Recognition of a YchJ family protein by a minibinder

A tyrosine near the C-terminus stood out in the binding site of the target, a YchJ family protein from an unclassified Lentimicrobium. Its backbone paired with a strand of the 63-residue minibinder, while several binder side chains gathered around its ring. All structures and binding effects described here were computed, and none was measured.

Target sequence: MIEYCPCGNNKVYEECCKPFIDKKEYPDTAEELMRSRYTAFTLGKVDYIINTHIEKIRPVKERKKMQRWMNSIEWLGLSIVKTEAGQANDEIGMVEFRAIYIEDGYTEALHEQSNFEKIDGKWYYVSGTHLQNDKVYLKY

Starting binder sequence: MIEIVEVRIEDGRLPVLRVRLDGELREAYASRLIPRGDHYLAAVFAADPDDDLIAVIEIPPDQ

Backbone model:
């Protein structure tokens, strides 16, 4: 059982991202959606990732490949760099974040600006732009 | 290189840290603790949003 939510919001999972992933509640902001999608990636919740993509580019045919890929990645942490719009009364938003992961024994950073749209009162992921790689310092 | 100067842990909270990177002190926080048997890996980011520090460090079992 995960005590803290993987998204790093200093809250327990059951009070942070779990209600969104379990479809009990919907995120009010782009950042809440982004954090819940990150958490879903860490937990292998592939259907949440698919269903929170904007409908026209939803990767339904890629479910099995996505599940395998998600199972092969270990996510180590998330930090939000900034947001632009994406509040409860907005229709579009951007969240810039850094995430640390291990893939094939290598520790890497993902630095992305993700775009979101609110459609019929619900936020969806639209697209992402990858920024320059950040150096990740390792102290083992 | 990077050196852990101080780790502060309060019950129910993720750690905050002071790290020295190339001789300069930075305030940092752990965004996650990952158990690795007899220690934790900590994913660490600078507390200052304009600081691009990203680290993965080991936190020994006895602080």
């Amino acid at each position: 059982m995960i005590e803290y939510c993987p998204c790093g919001n200093n809250k327990v999972y059951e009070e942070c991202c779990k209600p969104f992933i379990d479809k009990k509640e919907y995120p009010d902001t782009a950042e809440e959606l982004m954090r819940s999608r990150y958490t879903a990636f860490t937990l292998g919740k592939v259907d949440y990732i698919i269903n929170t993509h904007i409908e026209k580019i939803r990767p339904v045919k890629e479910r099995k490949k996505m599940q395998r890929w998600m199972n092969s990645i270990e996510w180590l942490g998330l930090s939000i760099v900034k947001t632009e719009a994406g509040q409860a009364n907005d229709e579009i938003g951007m969240v810039e974040f850094r995430a640390i992961y291990i893939e094939d024994g290598y520790t890497e950073a993902l630095h992305e600006q993700s775009n979101f749209e609110k459609i019929d009162g619900k936020w969806y992921y639209v697209s992402g732009t990858h920024l320059q790689n950040d150096k990740v310092y390792l102290k083992y | 290189m990077i050196e852990i100067v101080e780790v502060r842990i309060e019950d129910g909270r993720l750690p905050v840290l002071r790290v020295r990177l190339d001789g300069e002190l930075r305030e940092a926080y752990a965004s996650r603790l990952i158990p690795r048997g007899d220690h934790y890996l900590a994913a660490v980011f600078a507390a200052d949003p304009d600081d691009d520090l990203i680290a993965v460090i080991e936190i020994p079992p006895d602080q």

That tyrosine, Tyr137, and its neighbor Lys139 formed backbone hydrogen bonds with the binder's sixth strand. Nearby, the target's Leu76 and Ile100 offered a nonpolar surface bordered by Glu74, Arg98 and Asp134. Each variant edited the working design, the best binder found up to that point.

When it came to Ile54Met, predicted binding got better. Isoleucine, on the binder's sixth strand, had packed against the target's Arg98, Ile100, Asp134 and Val136. Methionine kept these contacts and also reached Ala109, suggesting that a longer, flexible chain fitted the space better. The edit was carried forward.

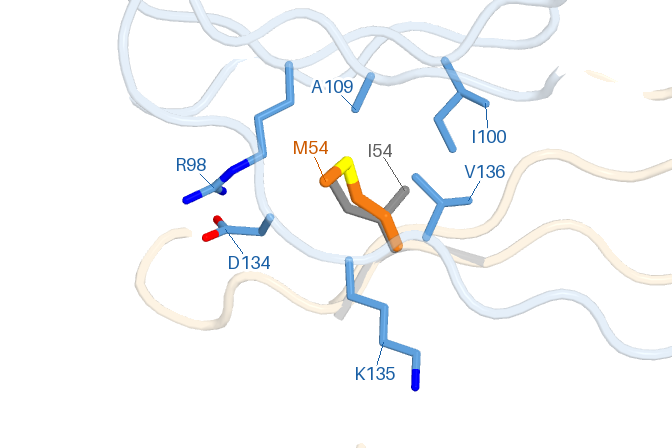
Ile54Met beside the target's Arg98, Ile100, Ala109 and Asp134, with the old side chain gray, the new one orange and target residues blue. Each close-up shows one of several predicted models, with close polar atoms joined by dashes; a bond that most other predictions lack is treated as absent in the text.

Ala46Pro + Asp52Arg + Leu53Phe: predicted binding improved over the working design. Proline, on the fifth strand, met the target's Arg98, where alanine had made no lasting contact. Arginine exchanged a like-charge encounter with the target's Asp134 for one with Arg98, but packed against Asn133 and made a backbone hydrogen bond to Lys135. Phenylalanine, like leucine, rested on the target's Tyr137. Elsewhere, binder Asp22 engaged the target's Lys135 and Tyr137, while a binder loop let go of Tyr4 and Asn10. All three edits were kept, their individual contributions unresolved.

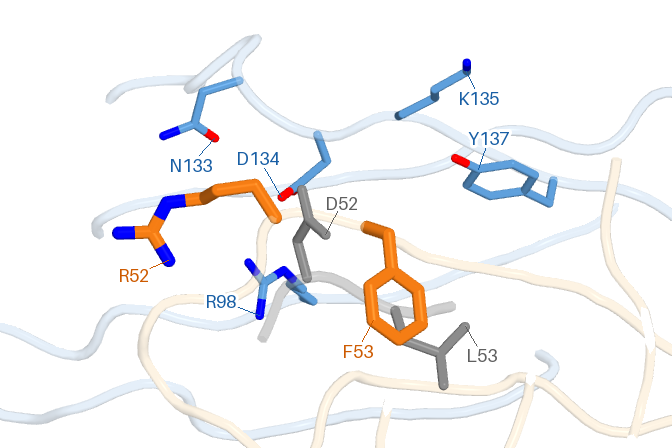
Asp52Arg and Leu53Phe with the target's Arg98, Asn133, Asp134, Lys135 and Tyr137.

Checked in silico, Arg32Met looked like a wash. The loop arginine had only grazed the target's Pro6 and Leu76, whereas methionine settled against Leu76 and Gly77. That packing apparently added little, and arginine stayed.

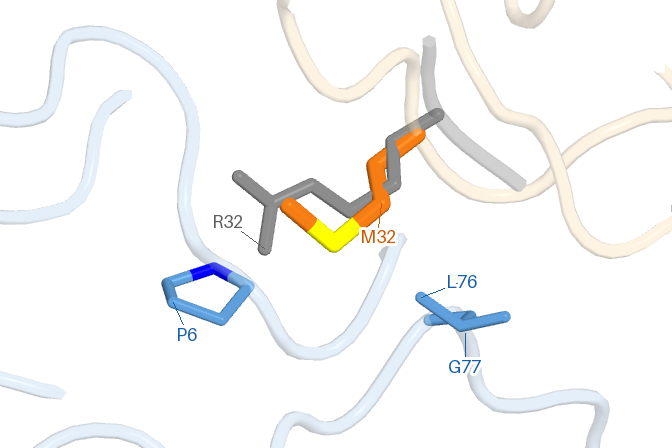
Arg32Met near the target's Pro6, Leu76 and Gly77.

Versus the working design, Ser31Pro was predicted to bind better. Serine had hydrogen-bonded to the backbone of the target's Leu78, and proline instead lay against Gly77. Binder Arg32 also gained a hydrogen bond to the target's Trp75 backbone. Proline restricts backbone rotation and may have held this loop in a suitable shape. It joined the working design.

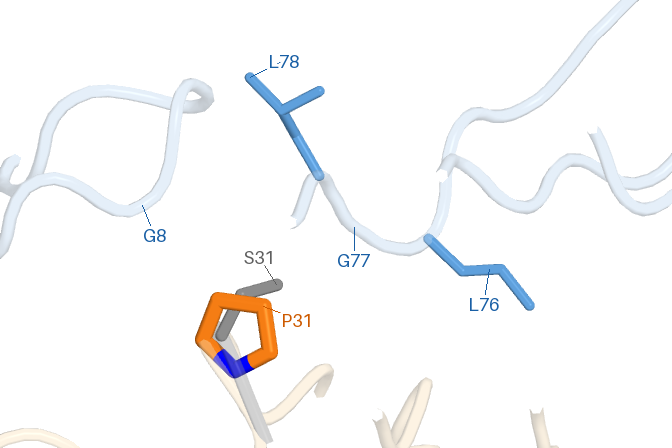
Ser31Pro with the target's Leu76, Gly77 and Leu78.

For Arg32Met, now tried beside the new proline, the computed strength of binding persisted. Arginine's hydrogen bond to the target's Trp75 gave way to faint contact with Pro6 and Leu76. The bond seemed dispensable, but with no gain the edit was set aside.

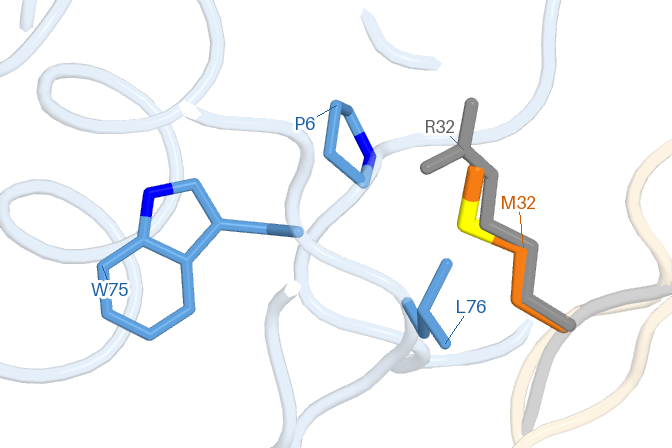
Arg32Met beside the target's Pro6, Trp75 and Leu76.

Following Glu58Arg, the modelled complex showed essentially unchanged binding. Both residues, on the sixth strand, paired with the backbone of the target's Lys139 and packed against Tyr140. Neither contact required a particular charge, which may explain the tolerance. Glutamate remained.

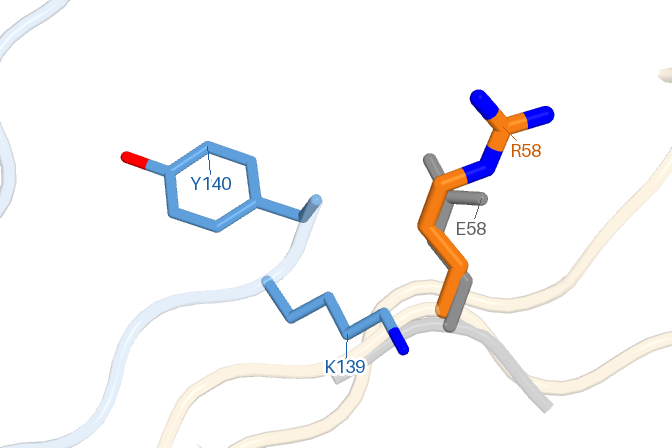
Glu58Arg with the target's Lys139 and Tyr140.

As for Met54Gln, predicted binding stayed about where it was. Glutamine lost contact with the target's Ala109 but hydrogen-bonded to Asp134 and the Leu110 backbone. Similar in length to methionine, it apparently made up for lost packing by finding polar partners. Methionine was retained.

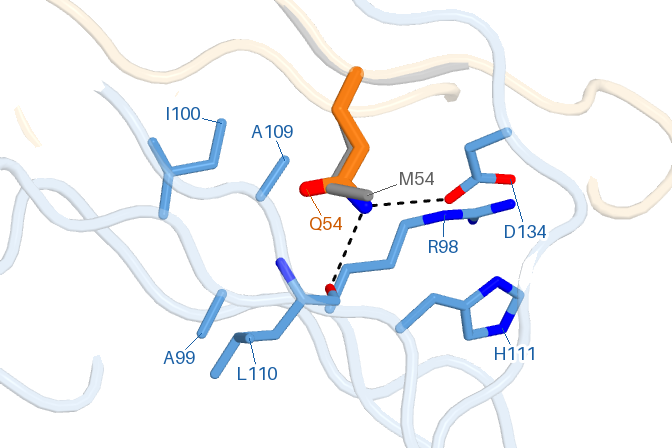
Met54Gln among the target's Arg98, Ile100, Ala109, Leu110 and Asp134.

Leu14Trp + Arg36Ile + Leu41Val: predicted binding deteriorated sharply. Tryptophan spread the binder loop's contact from the target's Asn10 to Gly8 and Asn9. However, isoleucine on the fourth strand could not replace arginine's salt bridge to the target's Glu74, and the shorter valine on the fifth no longer reached Leu76 or Tyr140. These losses plausibly outweighed the added loop contact, and the variant was dropped.

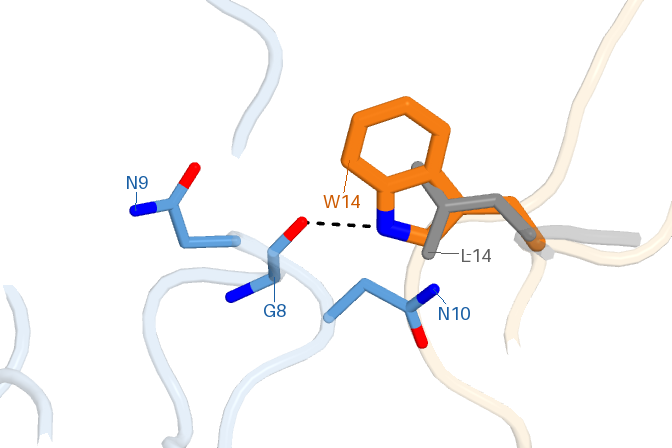
Leu14Trp against the target's Gly8, Asn9 and Asn10.

In silico, Arg52His + Phe53Ile + Val56Glu looked like a major downgrade. Histidine hydrogen-bonded to the target's Arg98 and Asp134, and isoleucine still touched Tyr137. Valine had nestled among the target's Leu76, Ile100, Leu138 and Tyr140, but glutamate lost Ile100 and Tyr140 while hydrogen-bonding to Thr107. Binder Asp22 also lost its salt bridge and hydrogen bond. A charge in such nonpolar surroundings was a plausible cost, though it was not tested alone. None of the edits was kept.

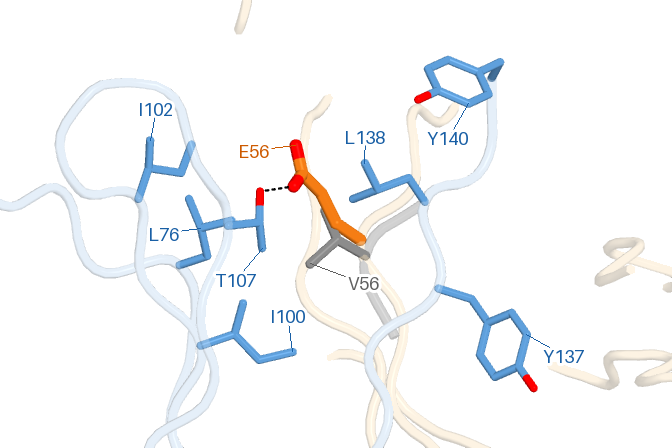
Val56Glu among the target's Leu76, Ile100, Thr107, Leu138 and Tyr140.

Against the working design, Asp22His + Tyr29Asn + Val56Trp was predicted to bind far worse. Histidine kept the loop's hydrogen bond to the target's Tyr137 but lost the salt bridge to Lys135. Asparagine, on the third strand, lacked tyrosine's hydrogen bond to the target's Ser79. Tryptophan lost the target's Ile100 and Tyr140, and binder Phe53 came away from Tyr137, so excess bulk may have compounded the polar losses. The working design stood.

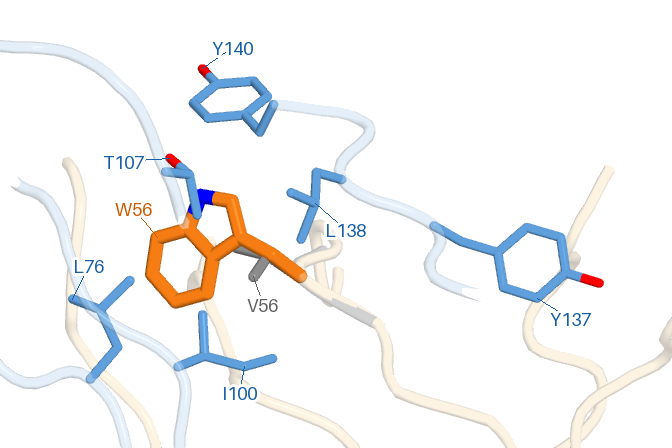
Val56Trp with the target's Leu76, Ile100, Thr107, Leu138 and Tyr140.

For the Met1Lys + Phe53Glu + Val56Ser variant, the expected strength of binding shrank greatly. No reliable bound arrangement emerged, so the new contacts were unknown. The terminal methionine had only brushed the target's Tyr137, but phenylalanine had packed on it and valine had occupied the nonpolar patch. Making both strand residues polar plausibly removed important packing, and the variant was discarded.

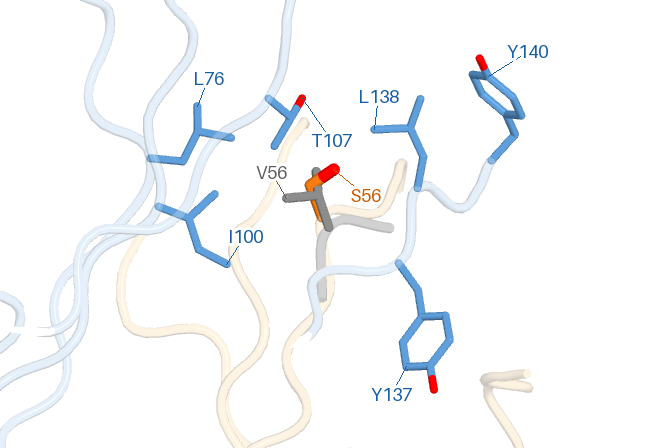
Val56Ser near the target's Leu76, Ile100 and Leu138.

Following Arg32Met + Ile34Tyr + Glu58Arg, the complex showed improved binding in the prediction. Methionine gave up the hydrogen bond to the target's Trp75 and packed against Pro6. Tyrosine, on the fourth strand, covered the target's Leu76 as isoleucine had, and Arg58 kept glutamate's contacts. The edits at 32 and 58 had each been neutral alone, so the gain could have come from the broader aromatic surface or from the combination. All three were carried forward.

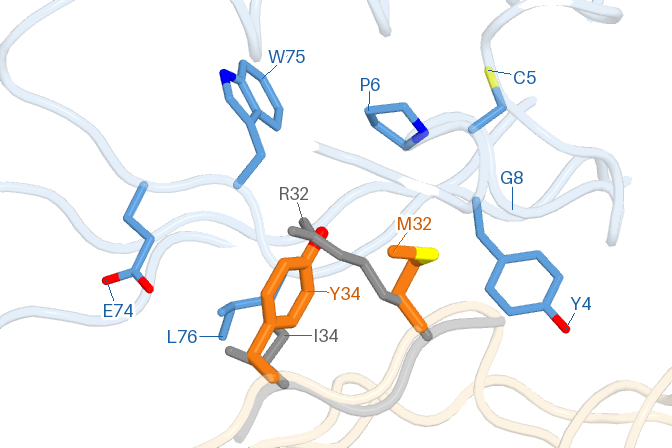
Arg32Met and Ile34Tyr beside the target's Pro6, Trp75 and Leu76.

With Tyr34Arg + Pro46Val + Val56Leu, predicted binding got much worse. The original residues had packed against the target's Leu76, Arg98 and nonpolar patch, respectively, and the variant could not be placed with confidence. Even leucine may have been the wrong shape at 56, but the added charge or lost proline could equally have mattered. The edits were dropped.

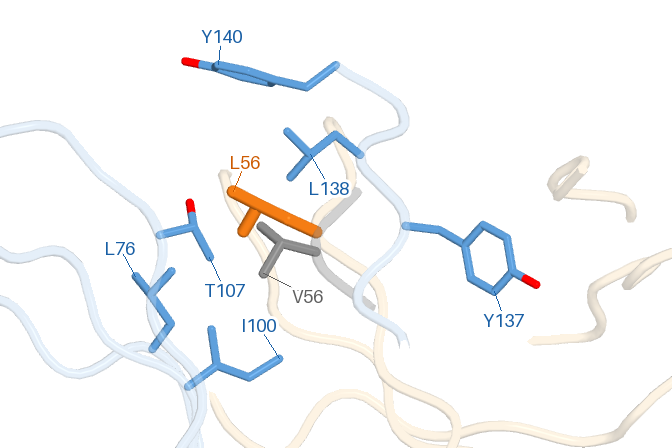
Val56Leu with the target's Leu76, Ile100, Leu138 and Tyr140.

Ala43Phe + Phe45Trp + Arg52Glu: computed binding deteriorated severely, leaving the binder's position uncertain. On the fifth strand, alanine had sat against the target's Leu76 and Ile100, while phenylalanine had spanned Gly77 to Ser79 and Arg98 to Ile100. Enlarging both may have overcrowded a close fit, and glutamate brought negative charge back near the target's Asp134. The working design was unchanged.

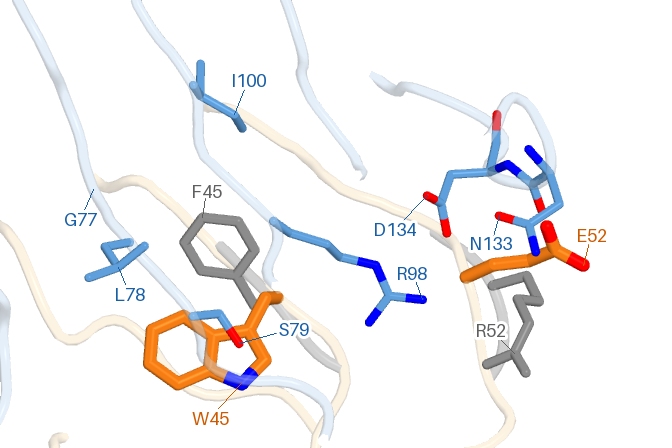
Phe45Trp and Arg52Glu, laid onto the earlier design's pose, with the target's Gly77, Arg98, Ile100 and Asp134.

Evaluated in silico, Pro31Ser + Arg52Asn + Arg58Glu looked like a large downgrade. Serine traded proline's packing, by then against the target's Gly8, for a hydrogen bond to the Leu76 backbone. Asparagine hydrogen-bonded to the target's Arg98, and glutamate preserved the contacts at 58. The contacts did not explain so large a decline, although the variant undid the favorable proline edit. It was not adopted.

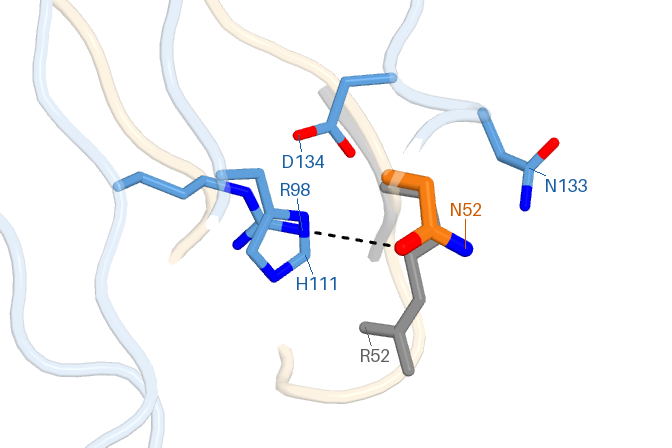
Arg52Asn beside the target's Arg98, Asn133 and Asp134.

Versus the working design, Arg52Asp + Met54Val + Arg58Glu bound far worse in the model. Aspartate formed a salt bridge with the target's Arg98 but lay near the like-charged Asp134 and lost Asn133. Valine touched the target's Val136 in place of Ala109 and Asp134, consistent with a need for length at 54. Contacts at 58 were unchanged. The new salt bridge did not rescue the combination, which was dropped.

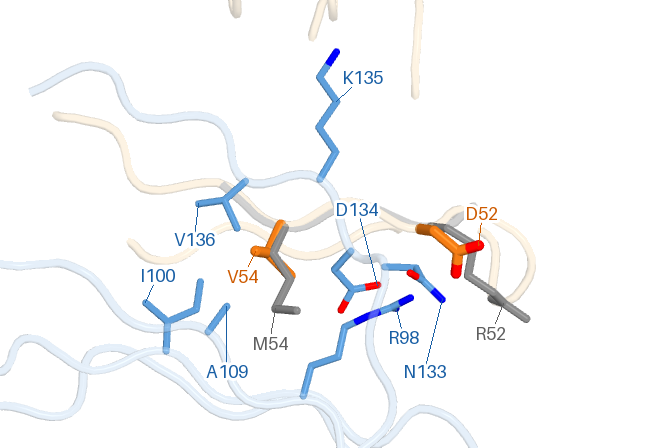
Met54Val and Arg52Asp with the target's Arg98, Ala109, Asn133, Asp134 and Val136.

For the Ala43Pro + Phe45Tyr + Phe53Leu variant, predicted binding strength fell steeply, and no dependable complex emerged. Proline may have distorted the fifth strand over the target's Leu76 and Ile100, or tyrosine's hydroxyl may have lacked room where phenylalanine had fitted closely. Leucine at 53 had packed on the target's Tyr137 in the starting design, making it a less obvious suspect. None was retained.

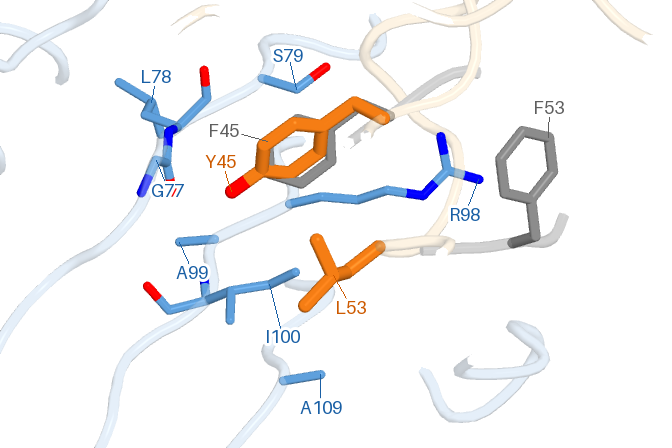
Phe45Tyr and Phe53Leu, laid onto the earlier design's pose, with the target's Gly77, Ser79, Arg98 and Ile100.

Following Met1Leu + Tyr34Gln + Ile57Pro, the modelled complex showed greatly impaired binding. Leucine, like methionine, only skimmed the target's Tyr137, while glutamine kept Leu76 and hydrogen-bonded to the Trp75 backbone. Isoleucine at 57 had made little contact, yet with proline there, binder Arg58 lost its backbone pairing with the target's Lys139, and binder Ile2 and Ala55 lost packing. Proline plausibly bent the pairing strand, and the variant was discarded.

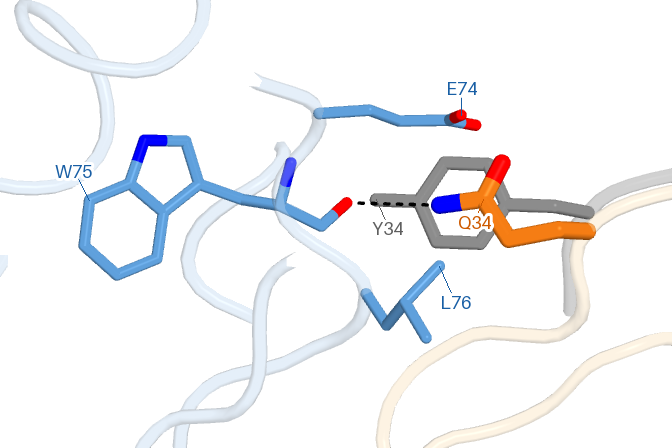
Tyr34Gln with the target's Glu74, Trp75 and Leu76.

The best design overall was therefore Ser31Pro + Arg32Met + Ile34Tyr + Ala46Pro + Asp52Arg + Leu53Phe + Ile54Met + Glu58Arg. It was predicted to bind far better than the starting design, with a confidently modelled interface.

Final binder sequence: MIEIVEVRIEDGRLPVLRVRLDGELREAYAPMLYPRGDHYLAAVFPADPDDRFMAVIRIPPDQ

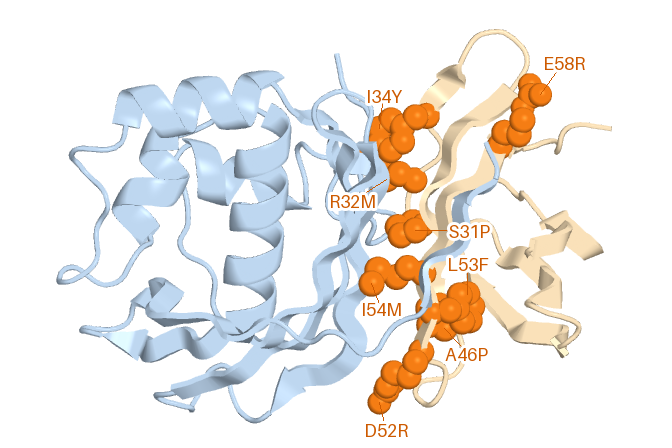
The whole final complex, with the target pale blue, the binder pale orange and side chains that differ from the start as orange spheres.

The predictions favored a binder whose sixth strand paired without interruption with the target's Lys135, Tyr137 and Lys139. Along it, they favored a long methionine or glutamine at 54 and a compact valine at 56, facing the nonpolar patch. The best design also covered the target's Tyr137 with Phe53, and its Leu76 and Ile100 region with Tyr34, Leu41, a small Ala43 and Phe45. Proline suited the binder loop at 31, while binder Asp22, Tyr29 and Arg36 supplied polar partners for the target's Lys135, Ser79 and Glu74. Binder positions 32 and 58 were tolerant, and arginine at 52 was accommodated despite a nearby like charge.

The predictions disfavored variants with polar or larger residues at 56, added bulk at 43 and 45, proline at 43 or 57, or lost salt bridges at 22 and 36. Those changes always came with other edits, so each remained a caution whose individual cost was unknown.